# Fitting a nanobody to a helical face of OCH1

Aromatic rings and charged groups ask different things of a binding partner. Rings favor close nonpolar cover, while charges need hydrogen bonds to replace any water they give up. This largely helical site on mannosyltransferase OCH1 from Lacticaseibacillus sets the two side by side, and the binder is a 114-residue nanobody.

The target sequence, which may be one domain of the protein: MIPKIIHYVWIGGAKPDSVQKNIDNWKKVLAGYTLQEWNEHNWDISKNQFAKYFYDKKQFAFVGDAIRVDVLNRIGGIYLDSGCLIRPPYLQPS

The starting nanobody: QVQLVESGGGLVQAGGSLRLSCAASGSISSLRIEGWYRQAPGKQRELVAAINPYGTTLYADSVKGRFTLSRDNAKNTVYLQMNSLKPEDTAVYYCNVLQSRQYWGQGTQVTVSS

Structure prediction before any mutation:
Amino acid sequence: MIPKIIHYVWIGGAKPDSVQKNIDNWKKVLAGYTLQEWNEHNWDISKNQFAKYFYDKKQFAFVGDAIRVDVLNRIGGIYLDSGCLIRPPYLQPS
Amino acid sequence: QVQLVESGGGLVQAGGSLRLSCAASGSISSLRIEGWYRQAPGKQRELVAAINPYGTTLYADSVKGRFTLSRDNAKNTVYLQMNSLKPEDTAVYYCNVLQSRQYWGQGTQVTVSS
């Protein structure tokens, strides 16, 4: 059984309004799921040497990789890859 | 739990090559980051190379172009091919697997003589 939690990561700066609007729409469509954002304030980068290395280099996609492997192994659920919002055109925030 | 066994270290002359292997066993997740760190005497442990679950490889600037990381998922083994070795590459090399926590091997000594 996969837990009804959807994880996503936002690291390295302010979230654009268009991304927040998309997240708010996901909350409406995905009733019954908990949407969990992971960021510098709720995931301790200093405790993970891989994440710390790339955070200091401002290569935030790799910090996201560290968070993804942690939360899916530890908690389970579904991961919305923030890199997919940056890479594939179909996930453009606006 | 995950157990990591390194092999392939040793003494080599400058300009030479070594191939390190790291075999992983135990509760291995397909969602993992694997790699190599090294620690020279009196220095902090530093990242050398890593590979993410999607096959993207990453290298420290000091080894880029000389070292190659590869993975055999069927054997749960990663390899570090080290070419054009320099005395400053002398260190204990540690295999690392990152899942919900980091797992470390015991380390293998690489010594590069001039």
């Amino acid at each position: 059984m996969i837990p009804k939690i959807i994880h996503y990561v936002w690291i390295g700066g302010a979230k654009p309004d268009s991304v927040q609007k998309n997240i708010d729409n996901w909350k409406k469509v995905l009733a019954g799921y908990t949407l969990q954002e992971w960021n510098e304030h709720n995931w301790d980068i200093s405790k993970n040497q891989f994440a710390k290395y790339f955070y200091d280099k401002k290569q935030f996609a790799f910090v996201g990789d560290a968070i993804r492997v942690d939360v899916l192994n530890r908690i389970g659920g579904i991961y919305l890859d923030s890199g997919c919002l940056i890479r594939p055109p179909y996930l453009q925030p606006s | 739990q995950v157990q990591l066994v390194e092999s392939g270290g040793g003494l080599v002359q400058a300009g030479g090559s070594l191939r390190l292997s790291c075999a992983a066993s135990g509760s291995i997740s397909s969602l993992r980051i694997e790699g190599w760190y090294r620690q020279a005497p009196g220095k902090q442990r530093e990242l050398v190379a890593a590979i993410n679950p999607y096959g993207t490889t990453l290298y420290a600037d000091s080894v880029k172009g000389r070292f190659t990381l590869s993975r055999d998922n069927a054997k749960n083994t990663v390899y570090l091919q080290m070419n054009s070795l320099k005395p400053e590459d002398t260190a204990v090399y540690y295999c690392n697997v990152l899942q919900s926590r980091q797992y470390w091997g015991q380390g293998t000594q690489v010594t590069v003589s001039s």

Nothing here is measured in a lab: both the structures and the outcomes are computed. Numbering is sequential along each chain, rather than by an antibody scheme. Every change is made in the binder, and each variant is compared with the best so far, called the working design.

## I33V

The binder's I33, in CDR1, rests against the target's F50, D65 and V69. With I33V, predicted binding drops sharply, and no reliable complex emerges. Valine keeps isoleucine's branching but is a carbon shorter, so this spot may demand a very exact fit.

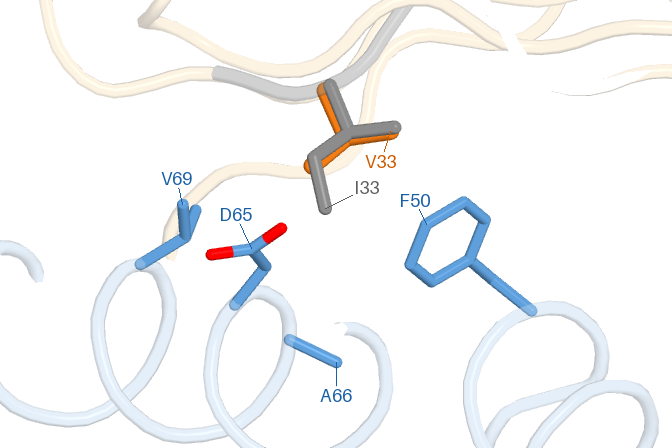
I33V beside the target's F50, D65, A66 and V69, with the old side chain gray, the new one orange and target residues blue. Each close-up shows one of several predicted models, with close polar atoms joined by dashes; the description keeps to bonds found in a majority of the models.

## R32K + I33K

This variant puts lysine at the same position and at neighboring R32, which only grazes the target's V69. When it comes to this pair, modelled binding gets much worse, and the binder's placement is uncertain. A charge beside the target's F50 and V69 could be costly, though the two changes cannot be separated.

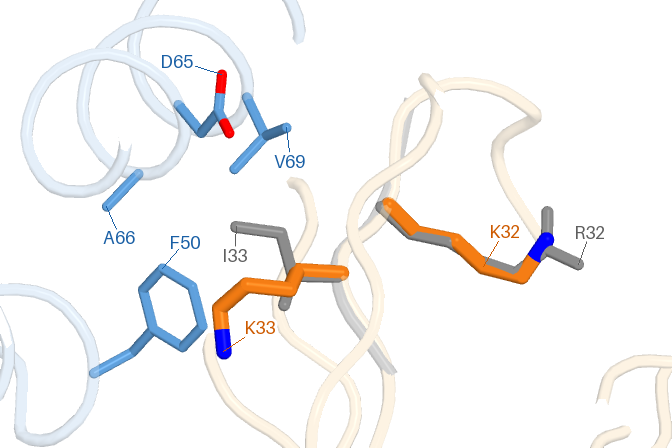
R32K + I33K laid onto the earlier design's pose, near the target's F50, D65, A66 and V69.

## A50N

In CDR2, the binder's A50 sits against the target's F50. Were the binder to take on A50N, the expected result would be a large loss of binding. There is no trustworthy pose to inspect, but a larger, polar amide plausibly fits poorly where a methyl group meets a ring.

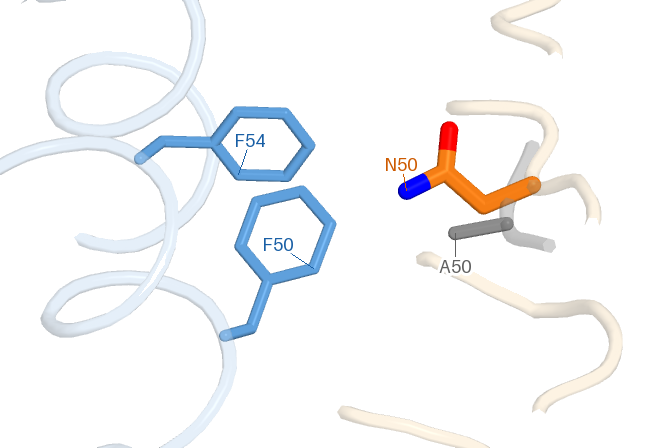
A50N with the target's F50 and F54.

## L31T + I33L

The binder's L31 leans on the target's L72 and makes a backbone hydrogen bond to N73, while I33 covers the nearby F50 and V69. Modelling suggests that L31T + I33L loses a great deal of affinity, leaving no convincing pose. Threonine offers less nonpolar surface and leucine moves isoleucine's branch point; either could be responsible.

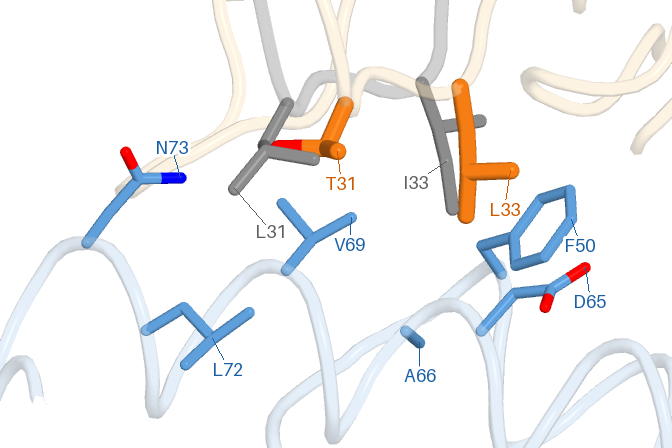
L31T + I33L with the target's F50, D65, A66, V69, L72 and N73.

## Q102L

The binder's Q102, in CDR3, just brushes the target's N48, Q49 and F50. Q102L is classed as strongly reducing predicted affinity, and its complex cannot be placed reliably. Such faint starting contacts do not explain so large an effect.

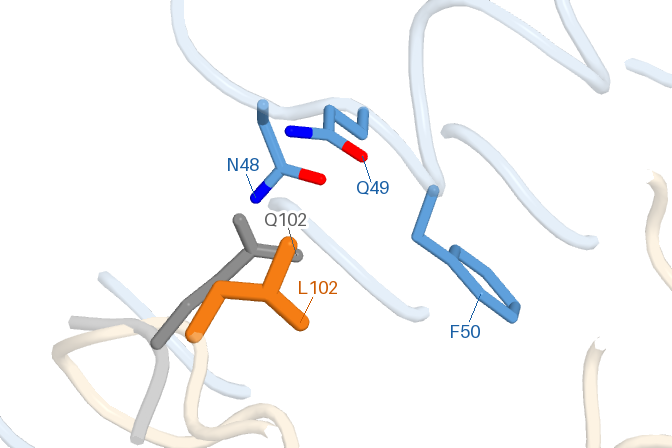
Q102L near the target's N48, Q49 and F50.

## L58G

The binder's L58, in CDR2, lies across the target's aromatic cluster of F50, F54 and F62. With L58G, predicted binding goes down. Glycine hardly reaches F54 and F62, and a few new contacts elsewhere do not compensate. Having no side chain probably leaves the rings exposed, and may loosen the binder's backbone. The starting sequence remains the working design.

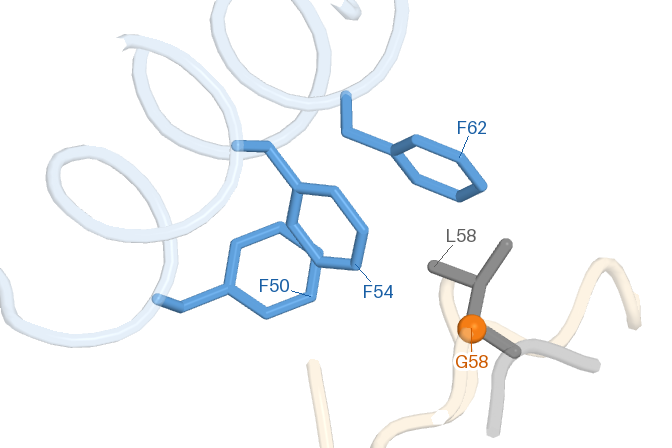
L58G with the target's F50, F54 and F62.

## N52Q + P53S

In CDR2, the binder's N52 hydrogen-bonds to the target's D65, and P53 rests on V69. For N52Q + P53S, modelled binding gets better, and this becomes the working design.

Q52 now lies against the target's F62, while S53 hydrogen-bonds to D65 and R68, including a backbone bond to D65. Serine brings a hydroxyl and a backbone NH that proline lacks, which probably suits these charged partners, although the gain belongs to the pair. Elsewhere, the binder's L31 reaches the target's V69, and Q102 bonds to the backbone of the target's K47.

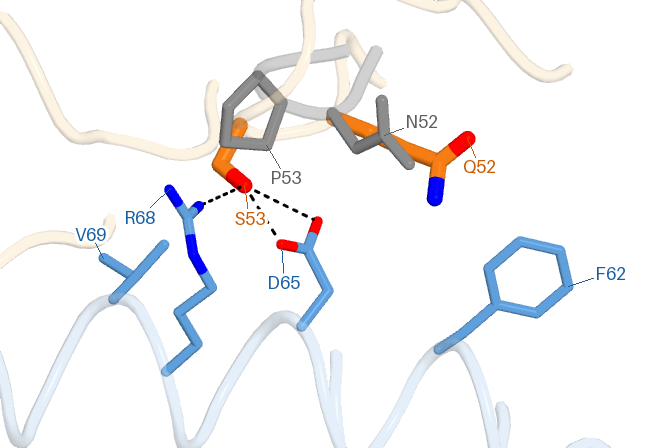
N52Q + P53S with the target's F62, D65, R68 and V69.

## S29D + S53A

The binder's S29, in CDR1, hydrogen-bonds to the target's N73, and the new S53 engages D65 and R68. Adopting S29D + S53A would be expected to cost a lot of binding. No dependable pose remains. Both hydroxyls are gone and a negative charge is added, so this variant alone cannot apportion the loss.

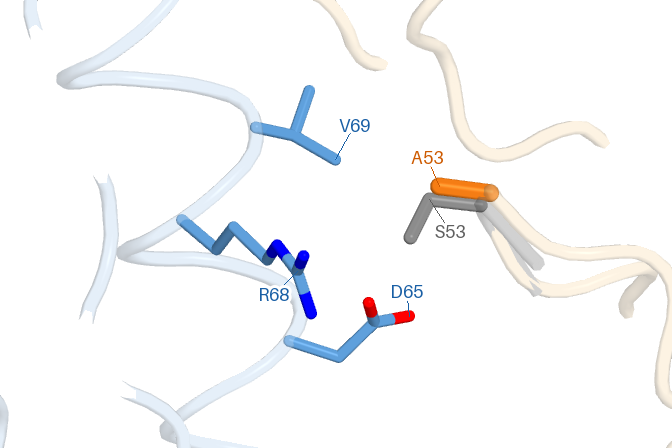
The S53A change of this pair, with the target's D65, R68 and V69.

## S53A

Here only the binder's S53, the partner of the target's D65 and R68, is changed. Modelling suggests that S53A loses affinity, though less than the pair does.

Alanine makes only glancing contact with the target's V69, and a new bond from the binder's Q52 to D65 does not make up the difference. Because alanine also has a backbone NH, the hydroxyl seems to be what counts. The comparison also implies that S29D adds its own penalty in the preceding variant.

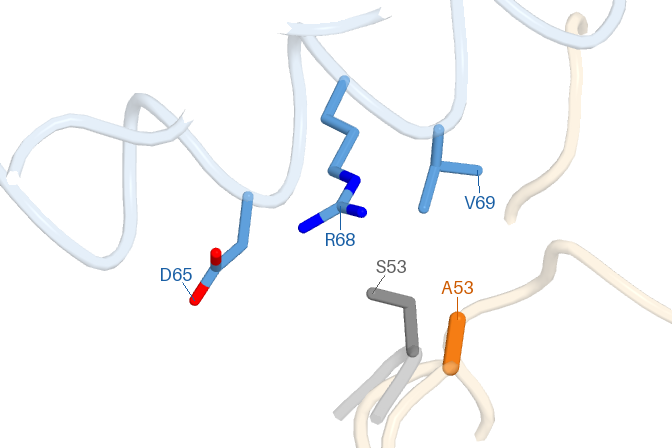
S53A with the target's D65, R68 and V69.

## L31W + S53T

The binder's L31 now touches the target's V69, L72 and N73, and S53 bonds to D65 and R68. L31W + S53T falls among the variants with greatly reduced predicted affinity.

W31 keeps the target's L72 and the backbone bond to N73 but loses V69. T53 makes none of serine's hydrogen bonds, despite its hydroxyl. Extra bulk at either position may be pushing the loops out of place.

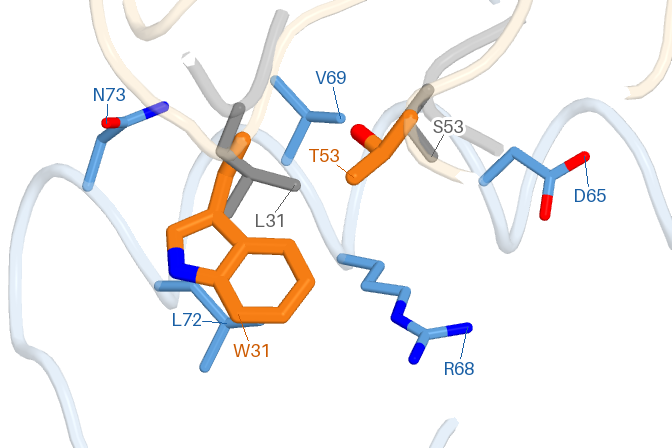
L31W + S53T with the target's D65, R68, V69, L72 and N73.

## L98F

The binder's L98, in CDR3, contacts the target's N48 and A66. With L98F, predicted binding goes up, and the change joins N52Q + P53S in the working design.

The ring keeps those contacts and extends to the target's V69 and D70, probably filling space that leucine leaves open. The binder's framework residue D61 also gains a salt bridge to the target's K57, while Q102 gives up some contacts around the target's N48 and Q49.

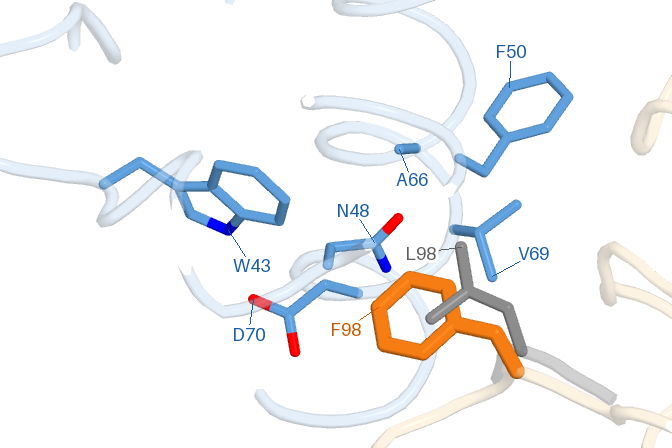
L98F with the target's W43, N48, F50, A66, V69 and D70.

## S29A + L31Y

The binder's S29 and L31 both hydrogen-bond to the target's N73, and L31 also covers V69 and L72. As for S29A + L31Y, modelled binding gets far worse.

A29 cannot make serine's bond. Y31 keeps its backbone bond and the target's L72, but trades V69 and its snug contact with N73 for R68. As with tryptophan, a ring here misses V69, hinting that leucine fits better, though neither ring is tested alone.

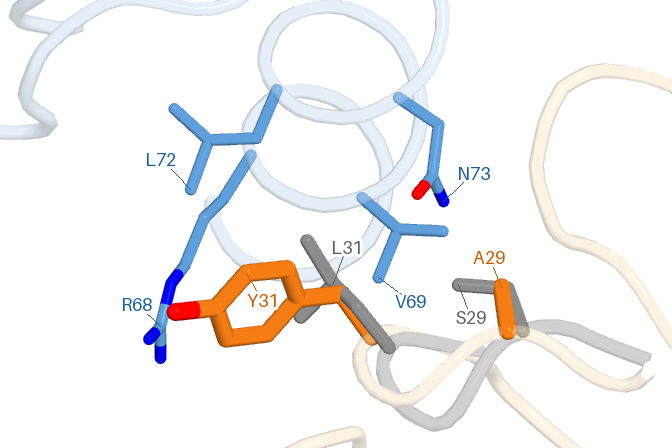
S29A + L31Y with the target's R68, V69, L72 and N73.

## Y54W

The binder's Y54, in CDR2, lies against the target's D65 and R68 and hydrogen-bonds to R68. Were it to become tryptophan, binding would be expected to stay about the same.

W54 gives up the target's R68 and settles on D65 and V69, while the binder's Q52 gains a bond to D65. The gains and losses appear to cancel, and the working design keeps tyrosine.

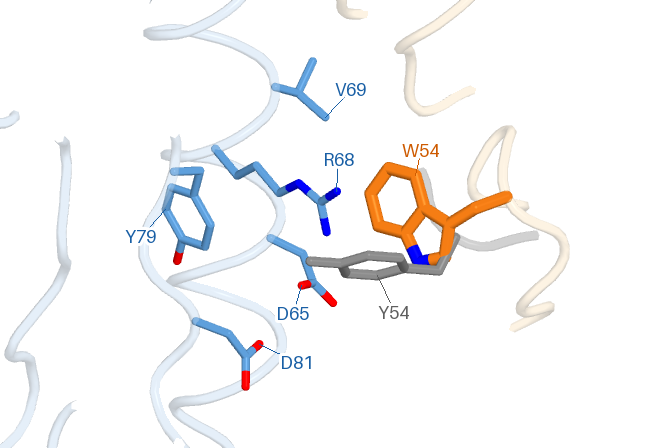
Y54W with the target's D65, R68, V69, Y79 and D81.

## L58R

The binder's L58 still spans the target's F50, F54 and F62. Modelling suggests that L58R roughly retains its affinity. Arginine loses F50 but stays against F54 and F62, perhaps using its hydrocarbon stem while its charge stays in water. Leucine is kept.

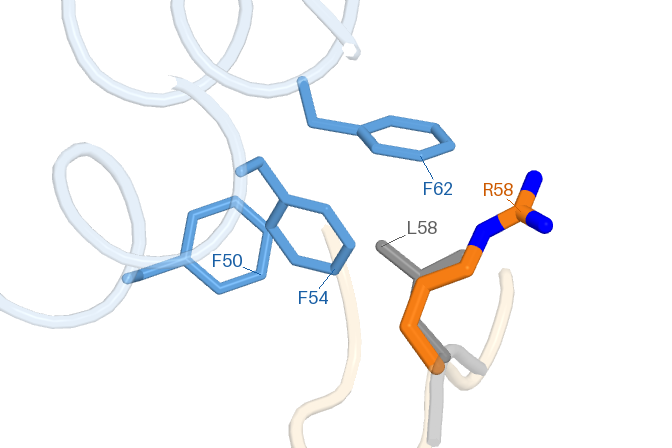
L58R with the target's F50, F54 and F62.

## L58A

Next, the same leucine on the aromatic cluster becomes alanine. L58A is classed as about neutral for predicted affinity, so the working design stands. Even a methyl group maintains contact with the target's F54 and F62. Taken with arginine and the earlier glycine, this suggests that having a side chain here matters more than its size.

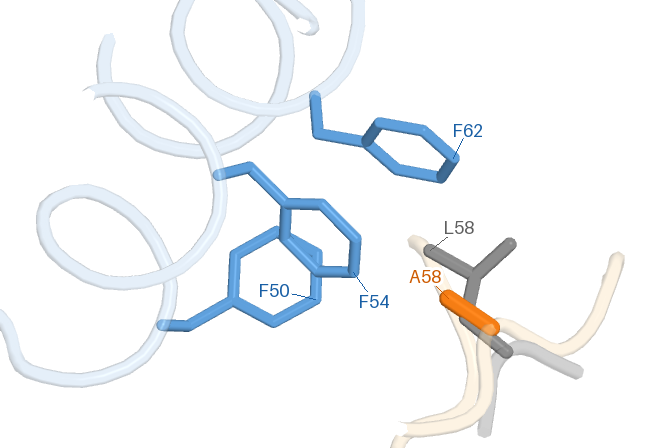
L58A with the target's F50, F54 and F62.

## I33F

In the working design, the binder's I33 touches the target's F50, D65, A66 and V69. With I33F, predicted binding falls steeply.

Phenylalanine touches the same residues, so its own contacts do not explain the loss. Around it, the target's F50 leaves the binder's L58 and meets its Y37, L47 and N96, and the binder's Q102 loses its bond to the target's K47. The ring may be forcing a rearrangement in a space shaped for isoleucine.

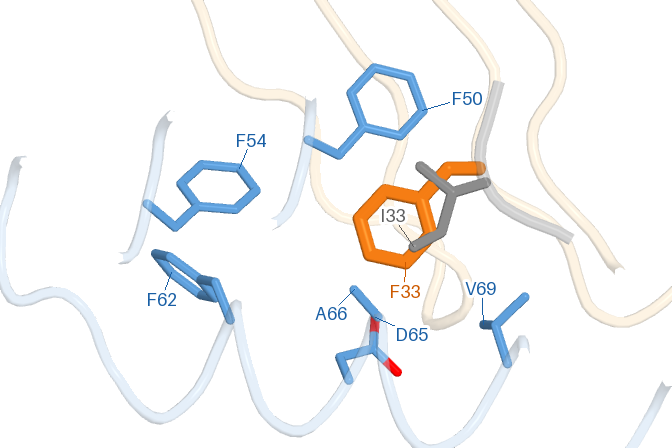
I33F with the target's F50, F54, F62, D65, A66 and V69.

## The resulting design

The best design overall carries N52Q + P53S + L98F. Its predicted binding is far better than the starting nanobody's, and its interface is modelled with confidence.

Final sequence: QVQLVESGGGLVQAGGSLRLSCAASGSISSLRIEGWYRQAPGKQRELVAAIQSYGTTLYADSVKGRFTLSRDNAKNTVYLQMNSLKPEDTAVYYCNVFQSRQYWGQGTQVTVSS

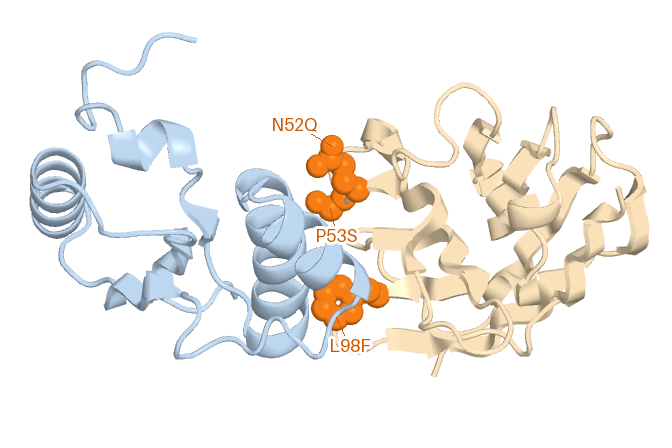
The final complex, with the target pale blue, the binder pale orange and side chains that differ from the start as orange spheres.

## What this target wants

The predictions favor closely fitted nonpolar side chains over the target's F50, A66 and V69: isoleucine at binder position 33, alanine at 50 and phenylalanine at 98. The target's charged D65 and R68 suit a small hydrogen-bonding serine at binder position 53, modelled alongside Q52. Near the target's L72 and N73, the binder's S29 and L31 look worth keeping, though that evidence comes from paired changes.

There is more freedom at binder position 54, which accepts tyrosine or tryptophan, and at 58, which accepts leucine, arginine or alanine. The predictions argue against shrinking or enlarging I33, placing asparagine at 50, removing the hydroxyl at 53, and using glycine at 58 or leucine at 102.